The starting design was an antibody Fv lying against helices of its target, an RsbT co-antagonist protein RsbRD N-terminal domain-containing protein from a Deltaproteobacteria bacterium.

Target sequence: MEDLVINELTAIKTMVIRWKEAYLRDAPLDGGGEFLVEEFREEVTSYVVPYVRRLFENKYLNEAEVSDFLGSCYLQVEELQNALEELEHSWLRIVDKG

Starting design: VH: EVQLEQSGAELMKPGASVKISCKATGYDLAIRMMEWIKQRPGHSLEWIGEILAGLGNTYYNEKVKGKVTFTADASSNTAYMQLSSLTSEDSAVYYCARRFQGLDYWGQGTTLTVSS VL: DIELTQSPATLSVTPGDSVSLSCRASQSVSSFLHWYQQKSHESPRLLIKYTKTLESGIPSRFSGSGSGTDFTLSINSVETEDFGVYFCQQKLDGILTFGGGTKLDIK

In silico complex, binder last:
């Protein structure tokens, strides 16, 4: 894998992580944030996947490298889902007290 | 503080080209979608298209195919929209807007008047 | 393309009235519907994201409801600064669309 390709994938991964962090920062405190997970997933699928597939089609990446990289991006979507579930659980404890 | 500052008003002749700028401060424009919107007087908002500068992705409304080109300059954190082959139908206010969970920040608008 | 139909086109009210503005989508947009306010000679501003979540700094007299195809923006006790045009917006399948707008005028 060429250094320019590694730099591009690192920049893309950094961007995806910053997307996740922004979704989490703006999540509703009262729960009901699951639509944010679906929107984040759709943005990865719509904007990241086609770019990485072009790298594969142009022989900059092989199938395993594509699978590993996209898997790591979608792991960020799973991390958002887990974090939102934690946030909702904490909110329910607060509301139950009242 | 996030801010989008657009270039000033333009008066152009039919057939010319114009380039409208949108300078972002307070965030890295490379990591967020930039939307471009047209509004003719008394009309609704019309989506022109978008750019994700970090990936170089551009998406255009089918209705503006061949009319519009988006670019960006990372060093100045500035997005651009070029309109070509201007006609009176291109007279409008043009907005840039950042998209993250809706269009959360808007430029002040650039008025384009195309007059013979 | 998904069409967003806003009604009424114009709504004339007196400050202190409560109002509801309608946005109907030609097909389901789930909860991915946002509302904007545009005052005369100003840029639009985001009021409500994801159907019902108020954007930071937006007064609590604004609220949103609905799902799927039918959405409502409500203003409880309209104030003089609320007059202007209100737009709904969605983005599905890579296509971003706005409603035609509802103008909120002083009676």
């Amino acid at each position: 894998m060429e250094d320019l390709v590694i730099n591009e994938l690192t920049a893309i991964k950094t961007m995806v992580i910053r997307w996740k962090e922004a979704y989490l920062r703006d999540a509703p405190l009262d729960g009901g944030g699951e639509f944010l997970v679906e929107e984040f997933r759709e943005e990865v699928t719509s904007y990241v996947v086609p770019y990485v597939r072009r790298l594969f089609e142009n022989k900059y990446l092989n199938e395993a490298e594509v699978s590993d990289f996209l898997g790591s991006c979608y792991l960020q979507v799973e991390e958002l889902q887990n974090a939102l579930e934690e946030l909702e659980h904490s909110w329910l404890r607060i509301v139950d007290k009242g | 503080e996030v801010q989008l500052e657009q270039s000033g008003a333009e008066l152009m002749k039919p057939g010319a080209s114009v380039k409208i700028s949108c300078k972002a401060t307070g965030y890295d424009l490379a990591i967020r979608m930039m939307e471009w919107i047209k509004q003719r007087p008394g009309h609704s908002l019309e989506w022109i298209g978008e750019i994700l500068a970090g990936l170089g992705n551009t998406y255009y409304n089918e209705k503006v195919k061949g009319k519009v080109t988006f670019t960006a300059d990372a060093s100045s954190n500035t997005a651009y929209m070029q309109l070509s082959s201007l006609t009176s139908e291109d007279s409008a206010v043009y907005y840039c807007a950042r998209r993250f969970q809706g269009l959360d920040y808007w430029g002040q608008g650039t008025t384009l008047t195309v007059s013979s | 393309d998904i069409e967003l139909t806003q009604s009424p086109a114009t709504l004339s009210v007196t400050p202190g009235d409560s109002v509801s503005l309608s946005c109907r989508a030609s097909q389901s947009v789930s909860s991915f519907l946002h509302w904007y306010q545009q005052k005369s000679h100003e840029s639009p501003r985001l009021l409500i994201k994801y159907t019902k979540t108020l954007e930071s700094g937006i007064p609590s007299r604004f609220s949103g409801s609905g799902s799927g195809t039918d959405f409502t923006l409500s203003i409880n006790s309209v104030e003089t600064e609320d007059f202007g045009v209100y737009f709904c917006q969605q983005k599905l399948d890579g296509i971003l669309t706005f409603g035609g707008g509802t103008k909120l005028d002083i009676k």

Antibody residues are marked VH or VL and numbered sequentially along each chain; unmarked residues belong to the target. CDR-H1 and CDR-H2 covered a hydrophobic patch formed by Ile12, Met15 and Trp19, while CDR-H3 met Ala22, Tyr23 and Leu36. VL lay over Phe35, Leu36 and Glu39, and both chains converged on Tyr47. All structures and binding effects here were computed, and only experiments could confirm them. Each mutant was made from, and compared with, the best design so far, called the template.

The first mutant had isoleucine in place of VH Leu29, which made no steady target contact, and tyrosine in place of VL Lys91, which hydrogen-bonded to Tyr47. Predicted affinity decreased. The model gave no reliable pose, although a bulky ring may have fitted poorly where the flexible lysine had reached Tyr47.

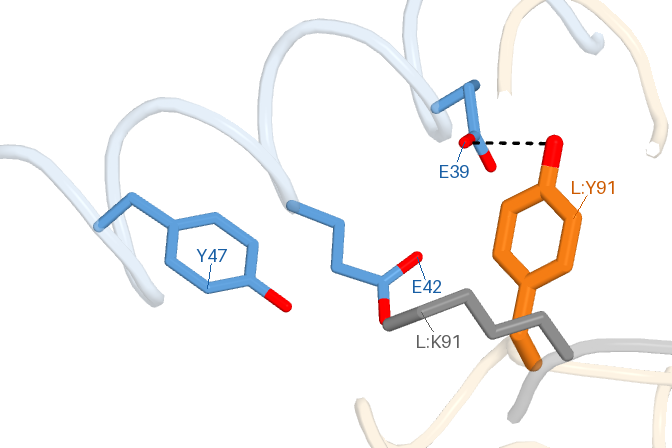
Tyrosine in place of VL Lys91 near Glu39, Glu42 and Tyr47, with the old side chain gray, the new one orange and target residues blue. Only one of the repeated predictions is pictured each time, with dashes for its possible hydrogen bonds; only those that persist from model to model count as bonds in the text.

Next came lysine in place of VH Arg32, tyrosine in place of VH Phe100 and phenylalanine in place of VL Tyr50. The arginine had grazed Arg18, Trp19 and Ala22, and VH Phe100 had rested on Ala22 and Tyr23. VL Tyr50 had covered Phe35, Leu36 and Glu39, hydrogen-bonding to the last. By the model, this mutant was less likely to bind. Its placement was uncertain, but removing the hydroxyl that bonded to Glu39 was one plausible cost.

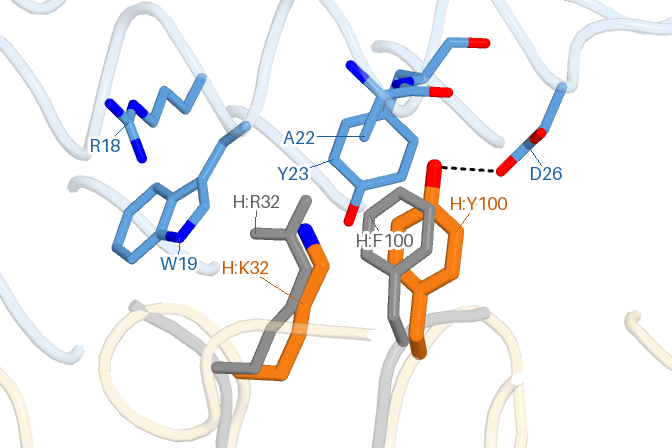
Tyrosine in place of VH Phe100 and lysine in place of VH Arg32, near Arg18, Trp19, Ala22 and Tyr23.

Tyrosine in place of VH Phe100 was then combined with threonine in place of VH Ile31 and leucine in place of VH Tyr59. The isoleucine had touched Met15 and Arg18, with a backbone hydrogen bond to Trp19, and VH Tyr59 had leaned on Tyr47. Predicted affinity decreased sharply. No dependable structure emerged, though the two smaller side chains may have buried less nonpolar surface.

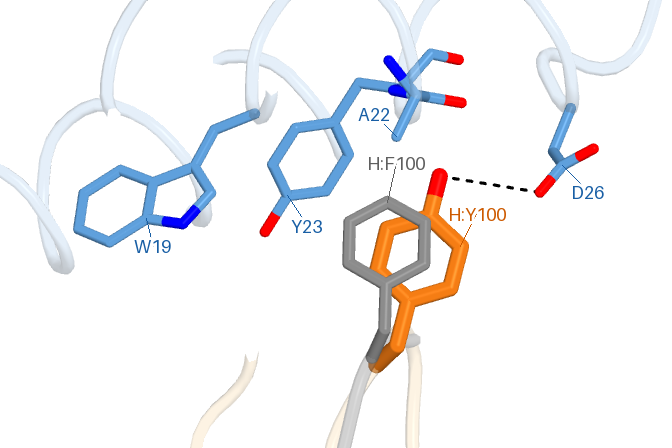
Tyrosine in place of VH Phe100, near Trp19, Ala22, Tyr23 and Asp26.

The fourth mutant carried phenylalanine in place of both VH Ile31 and VH Leu55, with glycine in place of VL Lys49. The leucine had nestled against Ile12, Met15 and Tyr47, while the framework lysine only brushed Asp26. The model rated binding less likely. It settled on no clear pose, so crowding by the new rings remained a conjecture.

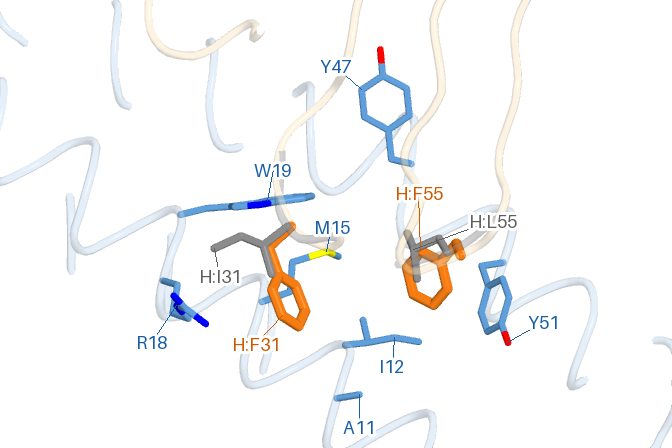
Phenylalanine in place of VH Leu55 and VH Ile31, laid onto the template's pose near Ile12, Met15, Arg18 and Tyr47.

Glutamine in place of VH Leu52, which contacted Met15 and Trp19, was paired with valine in place of VH Phe100, the ring beside Ala22 and Tyr23. A large decrease in predicted affinity followed. The new contacts could not be established; added polarity at one hydrophobic contact and shorter reach at another could both have contributed.

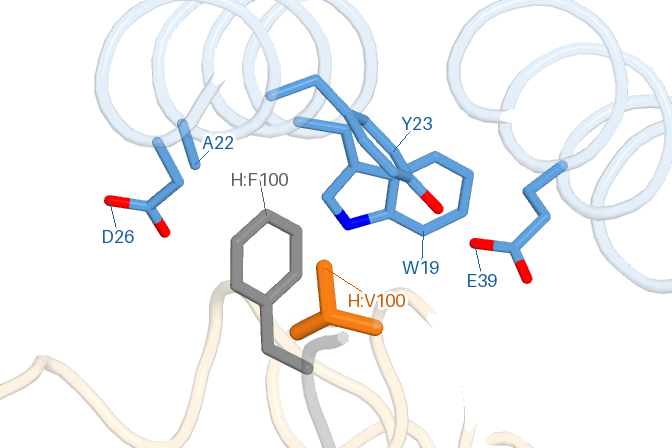
Valine in place of VH Phe100, near Trp19, Ala22 and Tyr23.

The sixth mutant had only phenylalanine in place of VH Leu55, at its contact with Ile12, Met15 and Tyr47. Predicted affinity decreased. Although the pose was unresolved, this single mutation suggested that the site accommodated a branched aliphatic side chain more readily than a larger, flat ring.

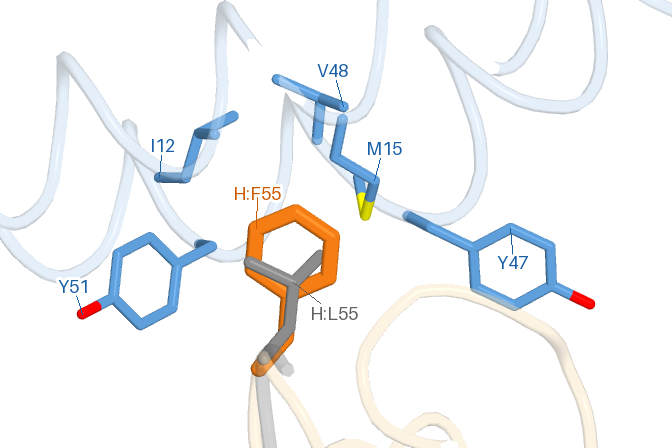
Phenylalanine in place of VH Leu55, near Ile12, Met15, Tyr47, Val48 and Tyr51.

Phenylalanine in place of VH Leu55 next accompanied serine in place of VH Asn57 and tryptophan in place of VH Gln101. The asparagine had hydrogen-bonded to the backbone of Tyr47, and the glutamine had lain against Tyr23 and Leu36. This combination was far less likely to bind, by the model. Without a trustworthy pose, the effects of a shortened hydrogen-bond partner and added bulk could not be separated.

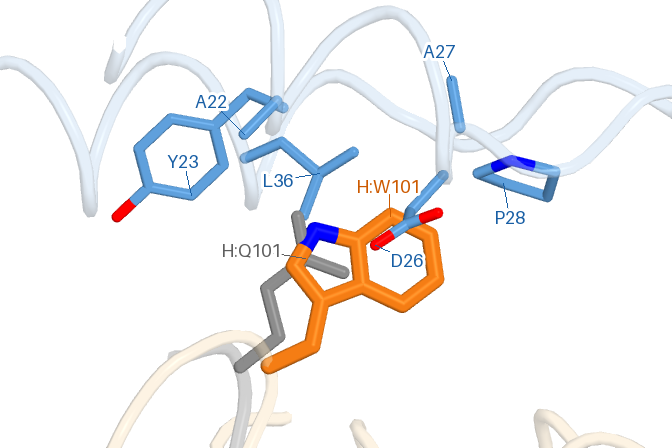
Tryptophan in place of VH Gln101, laid onto the template's pose near Tyr23, Asp26 and Leu36.

The eighth mutant had isoleucine in place of VH Leu29, proline in place of VH Ala53 and phenylalanine in place of VH Asn57. Only the asparagine had held a steady contact, its bond to the Tyr47 backbone. Predicted affinity increased, and all three mutations entered the template. VH Phe57 now rested on Tyr47, which VH Tyr59 ceased to pack against, while the other new residues made no steady contact. Aromatic packing may have outweighed the lost bond, or proline may have stiffened CDR-H2, but neither was tested alone.

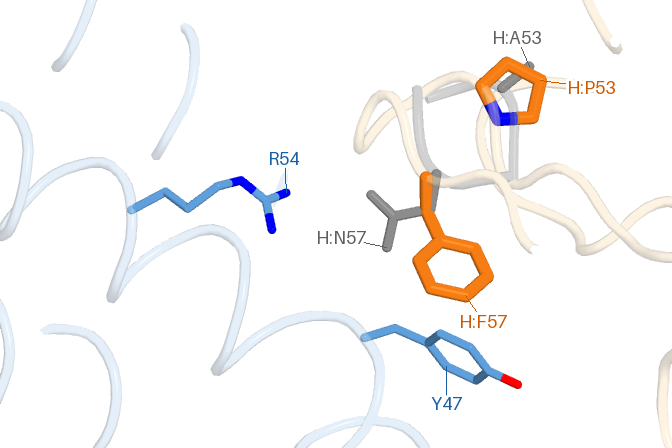
Phenylalanine in place of VH Asn57 and proline in place of VH Ala53, with Tyr47 and Arg54.

On this template, phenylalanine was again put in place of VH Leu55, which now touched Val48 as well as Ile12, Met15 and Tyr47. Predicted affinity decreased steeply. The complex could not be modelled with confidence, and the ring again seemed a poor fit for this site.

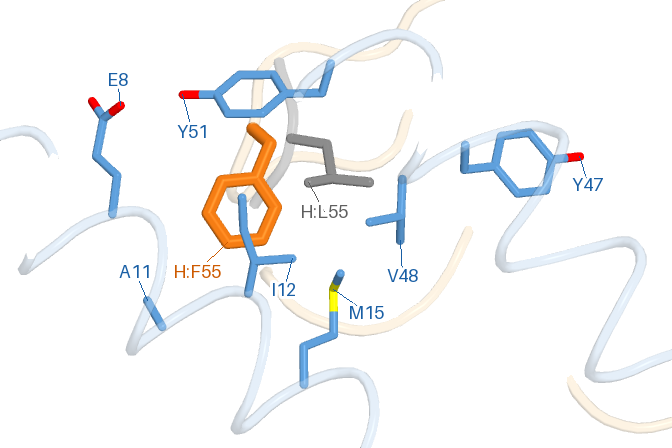
Phenylalanine in place of VH Leu55, laid onto the template's pose near Ile12, Met15, Tyr47 and Val48.

Isoleucine in place of VL Tyr50 changed the CDR-L2 residue that spanned Phe35, Leu36 and Glu39. By the model, binding became much less likely. No firm pose was found, but isoleucine offered neither a broad aromatic face nor a hydroxyl for Glu39, and either loss could have mattered.

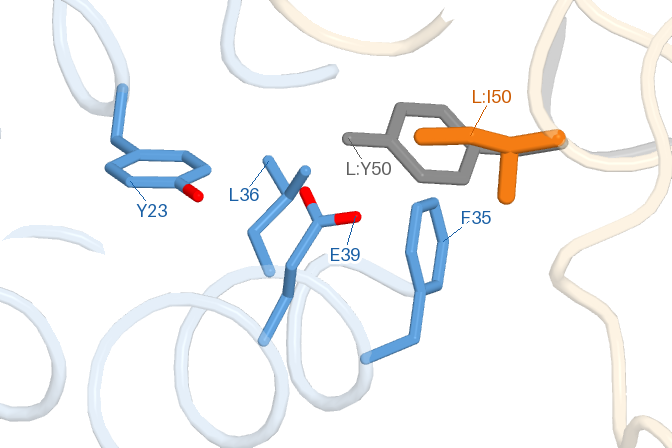
Isoleucine in place of VL Tyr50, laid onto the template's pose near Phe35, Leu36 and Glu39.

The eleventh mutant had valine in place of both VH Ile31 and VH Leu55, two residues that shared Met15 as a partner. Its predicted affinity decreased. VH Val31 kept Arg18 and the backbone bond to Trp19 but lost Met15, while VH Val55 kept Ile12 and Met15 but lost Tyr47 and Val48. Although VH Glu50 gained packing against Tyr47, the valines were probably too short to cover the patch.

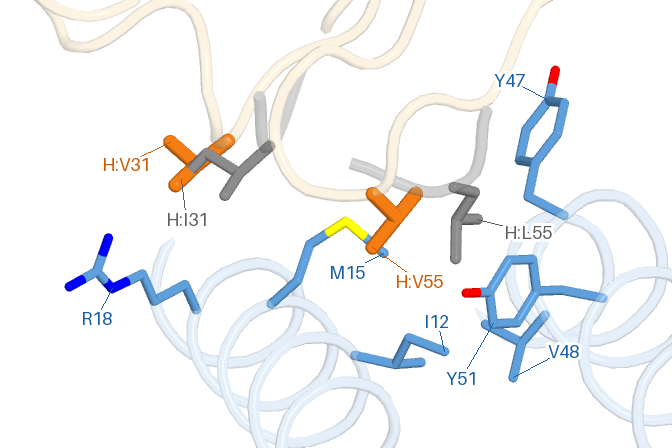
Valine in place of VH Leu55 and VH Ile31, near Ile12, Met15, Arg18 and Tyr47.

Another mutant combined glutamate in place of VH Leu52, leucine in place of VH Arg99 and phenylalanine in place of VL Tyr50, the partner of Glu39. VH Leu52 had touched Met15, Trp19 and Tyr47, and the arginine had formed a salt bridge with Glu43 and a hydrogen bond to Tyr47. Predicted affinity decreased greatly. The antibody shifted: VH Glu52 retained only Met15, VH Leu99 had no steady partner, and VL Phe50 lost Leu36 and the hydrogen bond. New contacts elsewhere, including VH Phe57 with Ile12, apparently could not offset lost polar bonds and a charge on the hydrophobic patch.

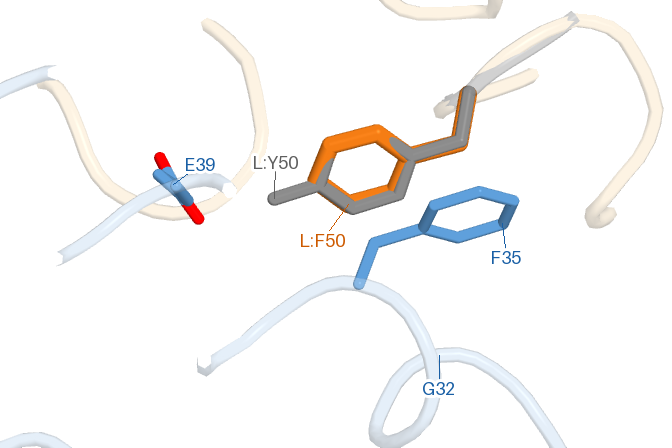
Phenylalanine in place of VL Tyr50 near Gly32, Phe35 and Glu39, with the template laid onto the mutant's pose.

Alanine in place of VH Met33 and asparagine in place of VL Lys91 altered two neighbors of Tyr47, one packing against it and one hydrogen-bonding to it. The model judged this mutant far less likely to bind. Its geometry remained uncertain, but shortening both side chains may have left Tyr47 poorly enclosed.

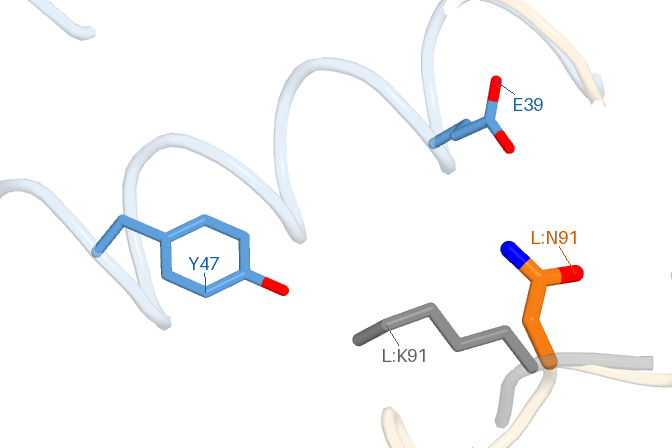
Asparagine in place of VL Lys91, laid onto the template's pose near Glu39 and Tyr47.

The fourteenth mutant had lysine in place of VH Arg32, which skimmed Arg18, Trp19 and Ala22, and threonine in place of VH Arg99, which engaged Glu43 and Tyr47. There was a large decrease in predicted affinity. No reliable contacts could be assigned, though a short, neutral threonine could hardly have reproduced the arginine's salt bridge.

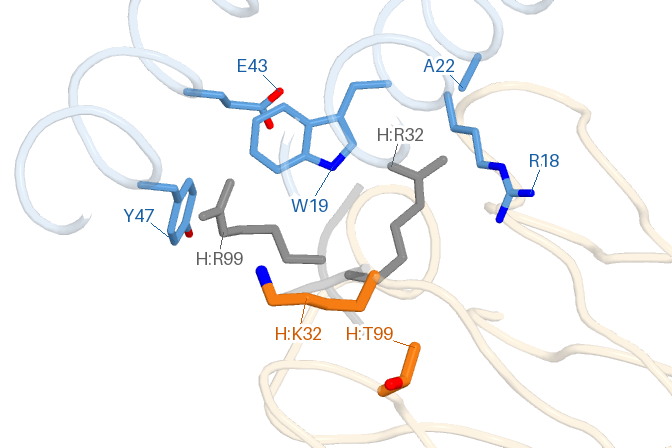
Lysine in place of VH Arg32 and threonine in place of VH Arg99, near Trp19, Glu43 and Tyr47.

Proline in place of VH Met33, which lay against Tyr47, came with isoleucine in place of VH Thr58, which had no steady target contact. Predicted affinity increased greatly, and this mutant became the template. VH Pro33 still met Tyr47, and VH Ile58 gained no steady partner. Elsewhere, VH Arg32 formed a salt bridge with Glu43, VH Glu50 packed against Tyr47 and VH Leu55 reached Trp19, while VL Lys91 lost its hydrogen bond. The pair may have acted by repositioning neighboring residues, with each mutation's share unknown.

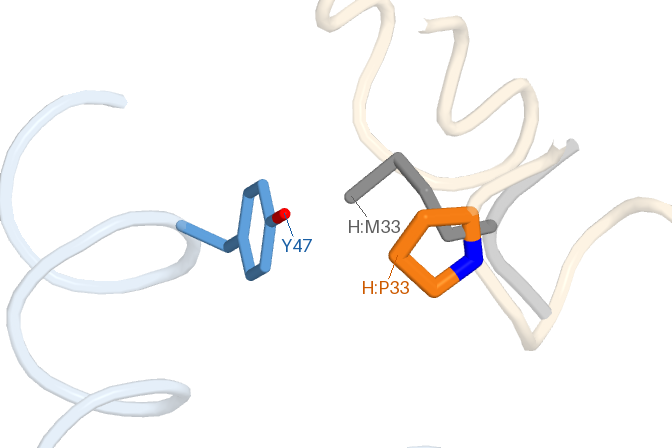
Proline in place of VH Met33, beside Tyr47.

Aspartate was then put in place of VH Ile31, the CDR-H1 residue against Met15 and Arg18. Predicted affinity was essentially unchanged, and the template kept isoleucine. The aspartate formed a salt bridge with Arg18 and preserved the backbone bond to Trp19, so charge pairing seemed roughly to repay the lost packing.

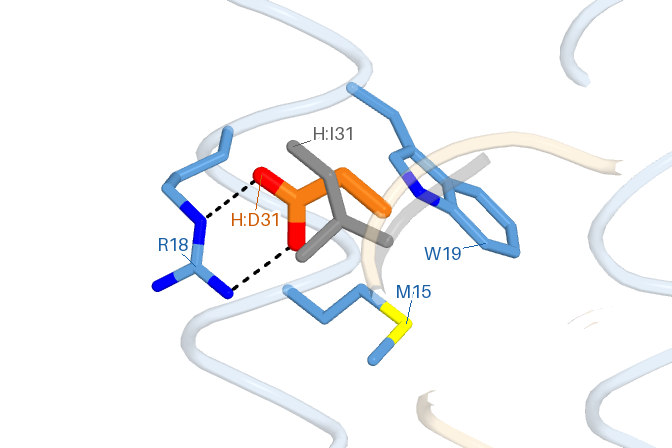
Aspartate in place of VH Ile31, near Met15, Arg18 and Trp19.

The seventeenth mutant had lysine in place of VH Leu55, leucine in place of VH Phe100 and phenylalanine in place of VL Tyr50. VH Leu55 had contacted Ile12, Met15, Trp19, Tyr47 and Tyr51, and the two rings had kept their original partners. Binding was far less likely, by the model. VH Lys55 formed a salt bridge with Glu8 but lost the aromatic partners, and VH Ile31 lost Met15. VH Leu100 held Ala22 and Tyr23 and added Asp26, while VL Phe50 kept its packing without the Glu39 bond. The losses presumably outweighed the gains, even with new packing by other CDR-H2 residues.

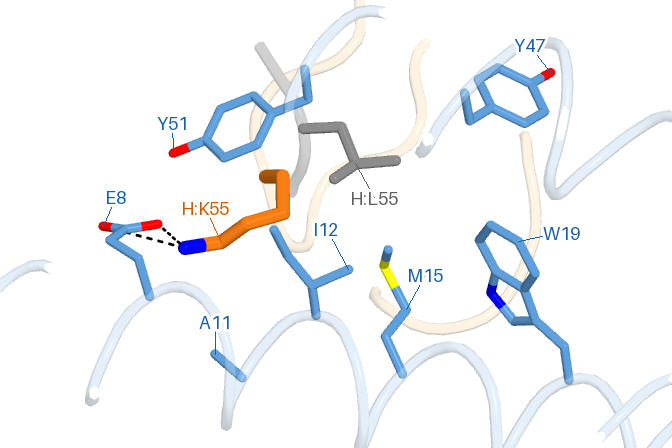
Lysine in place of VH Leu55, near Glu8, Ile12, Met15, Trp19, Tyr47 and Tyr51.

Leucine in place of VH Gly54 added a side chain where CDR-H2 had only grazed Met15. Predicted affinity increased, and the mutation was kept. VH Leu54 lay against Ala11 and Met15, although VH Leu55 lost Trp19. The gain probably came from covering more of the helix's nonpolar face.

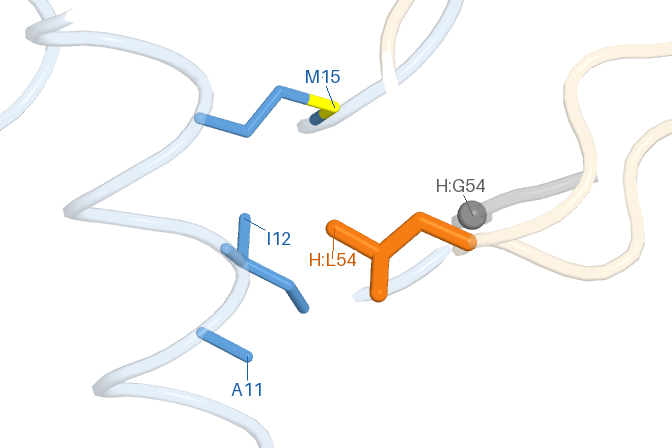
Leucine in place of VH Gly54, near Ala11, Ile12 and Met15.

This mutant was the best design overall, with a predicted affinity far above that of the start. Its mutations were all in the heavy chain: VH Ile29, VH Pro33, VH Pro53, VH Leu54, VH Phe57 and VH Ile58.

Final design: VH: EVQLEQSGAELMKPGASVKISCKATGYDIAIRPMEWIKQRPGHSLEWIGEILPLLGFIYYNEKVKGKVTFTADASSNTAYMQLSSLTSEDSAVYYCARRFQGLDYWGQGTTLTVSS VL: DIELTQSPATLSVTPGDSVSLSCRASQSVSSFLHWYQQKSHESPRLLIKYTKTLESGIPSRFSGSGSGTDFTLSINSVETEDFGVYFCQQKLDGILTFGGGTKLDIK

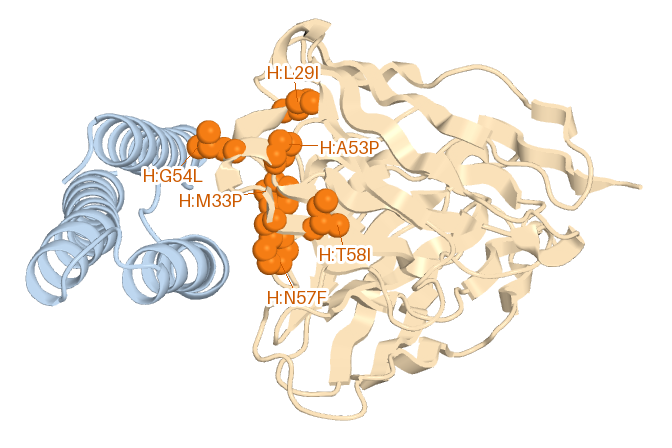
The final complex, with the target pale blue, the antibody pale orange and side chains that differ from the start as orange spheres.

The predictions favored aliphatic cover for the patch from Ala11 to Trp19, with leucines at VH 52, 54 and 55. VH 31 accepted either isoleucine for packing or aspartate for pairing with Arg18. Tyr47 was best served by nonpolar neighbors, including VH Pro33 and VH Phe57, both introduced alongside other mutations, and by hydrogen bonds from VH Glu50 and VH Arg99. Salt bridges joined VH Asp28 to Arg18 and VH Arg32 to Glu43. Aromatic rings carried much of the rest: VH Phe100 on Ala22 and Tyr23, and VL Phe32 and VL Tyr50 on Phe35, with the tyrosine also bonding to Glu39.

The clearest things to avoid, by the model, were phenylalanine at VH 55 and isoleucine at VL 50. Combined mutations argued less directly against shortening or charging VH Leu55, making VH Leu52 polar, replacing VH Arg99 or VH Phe100, and removing the hydroxyl of VL Tyr50.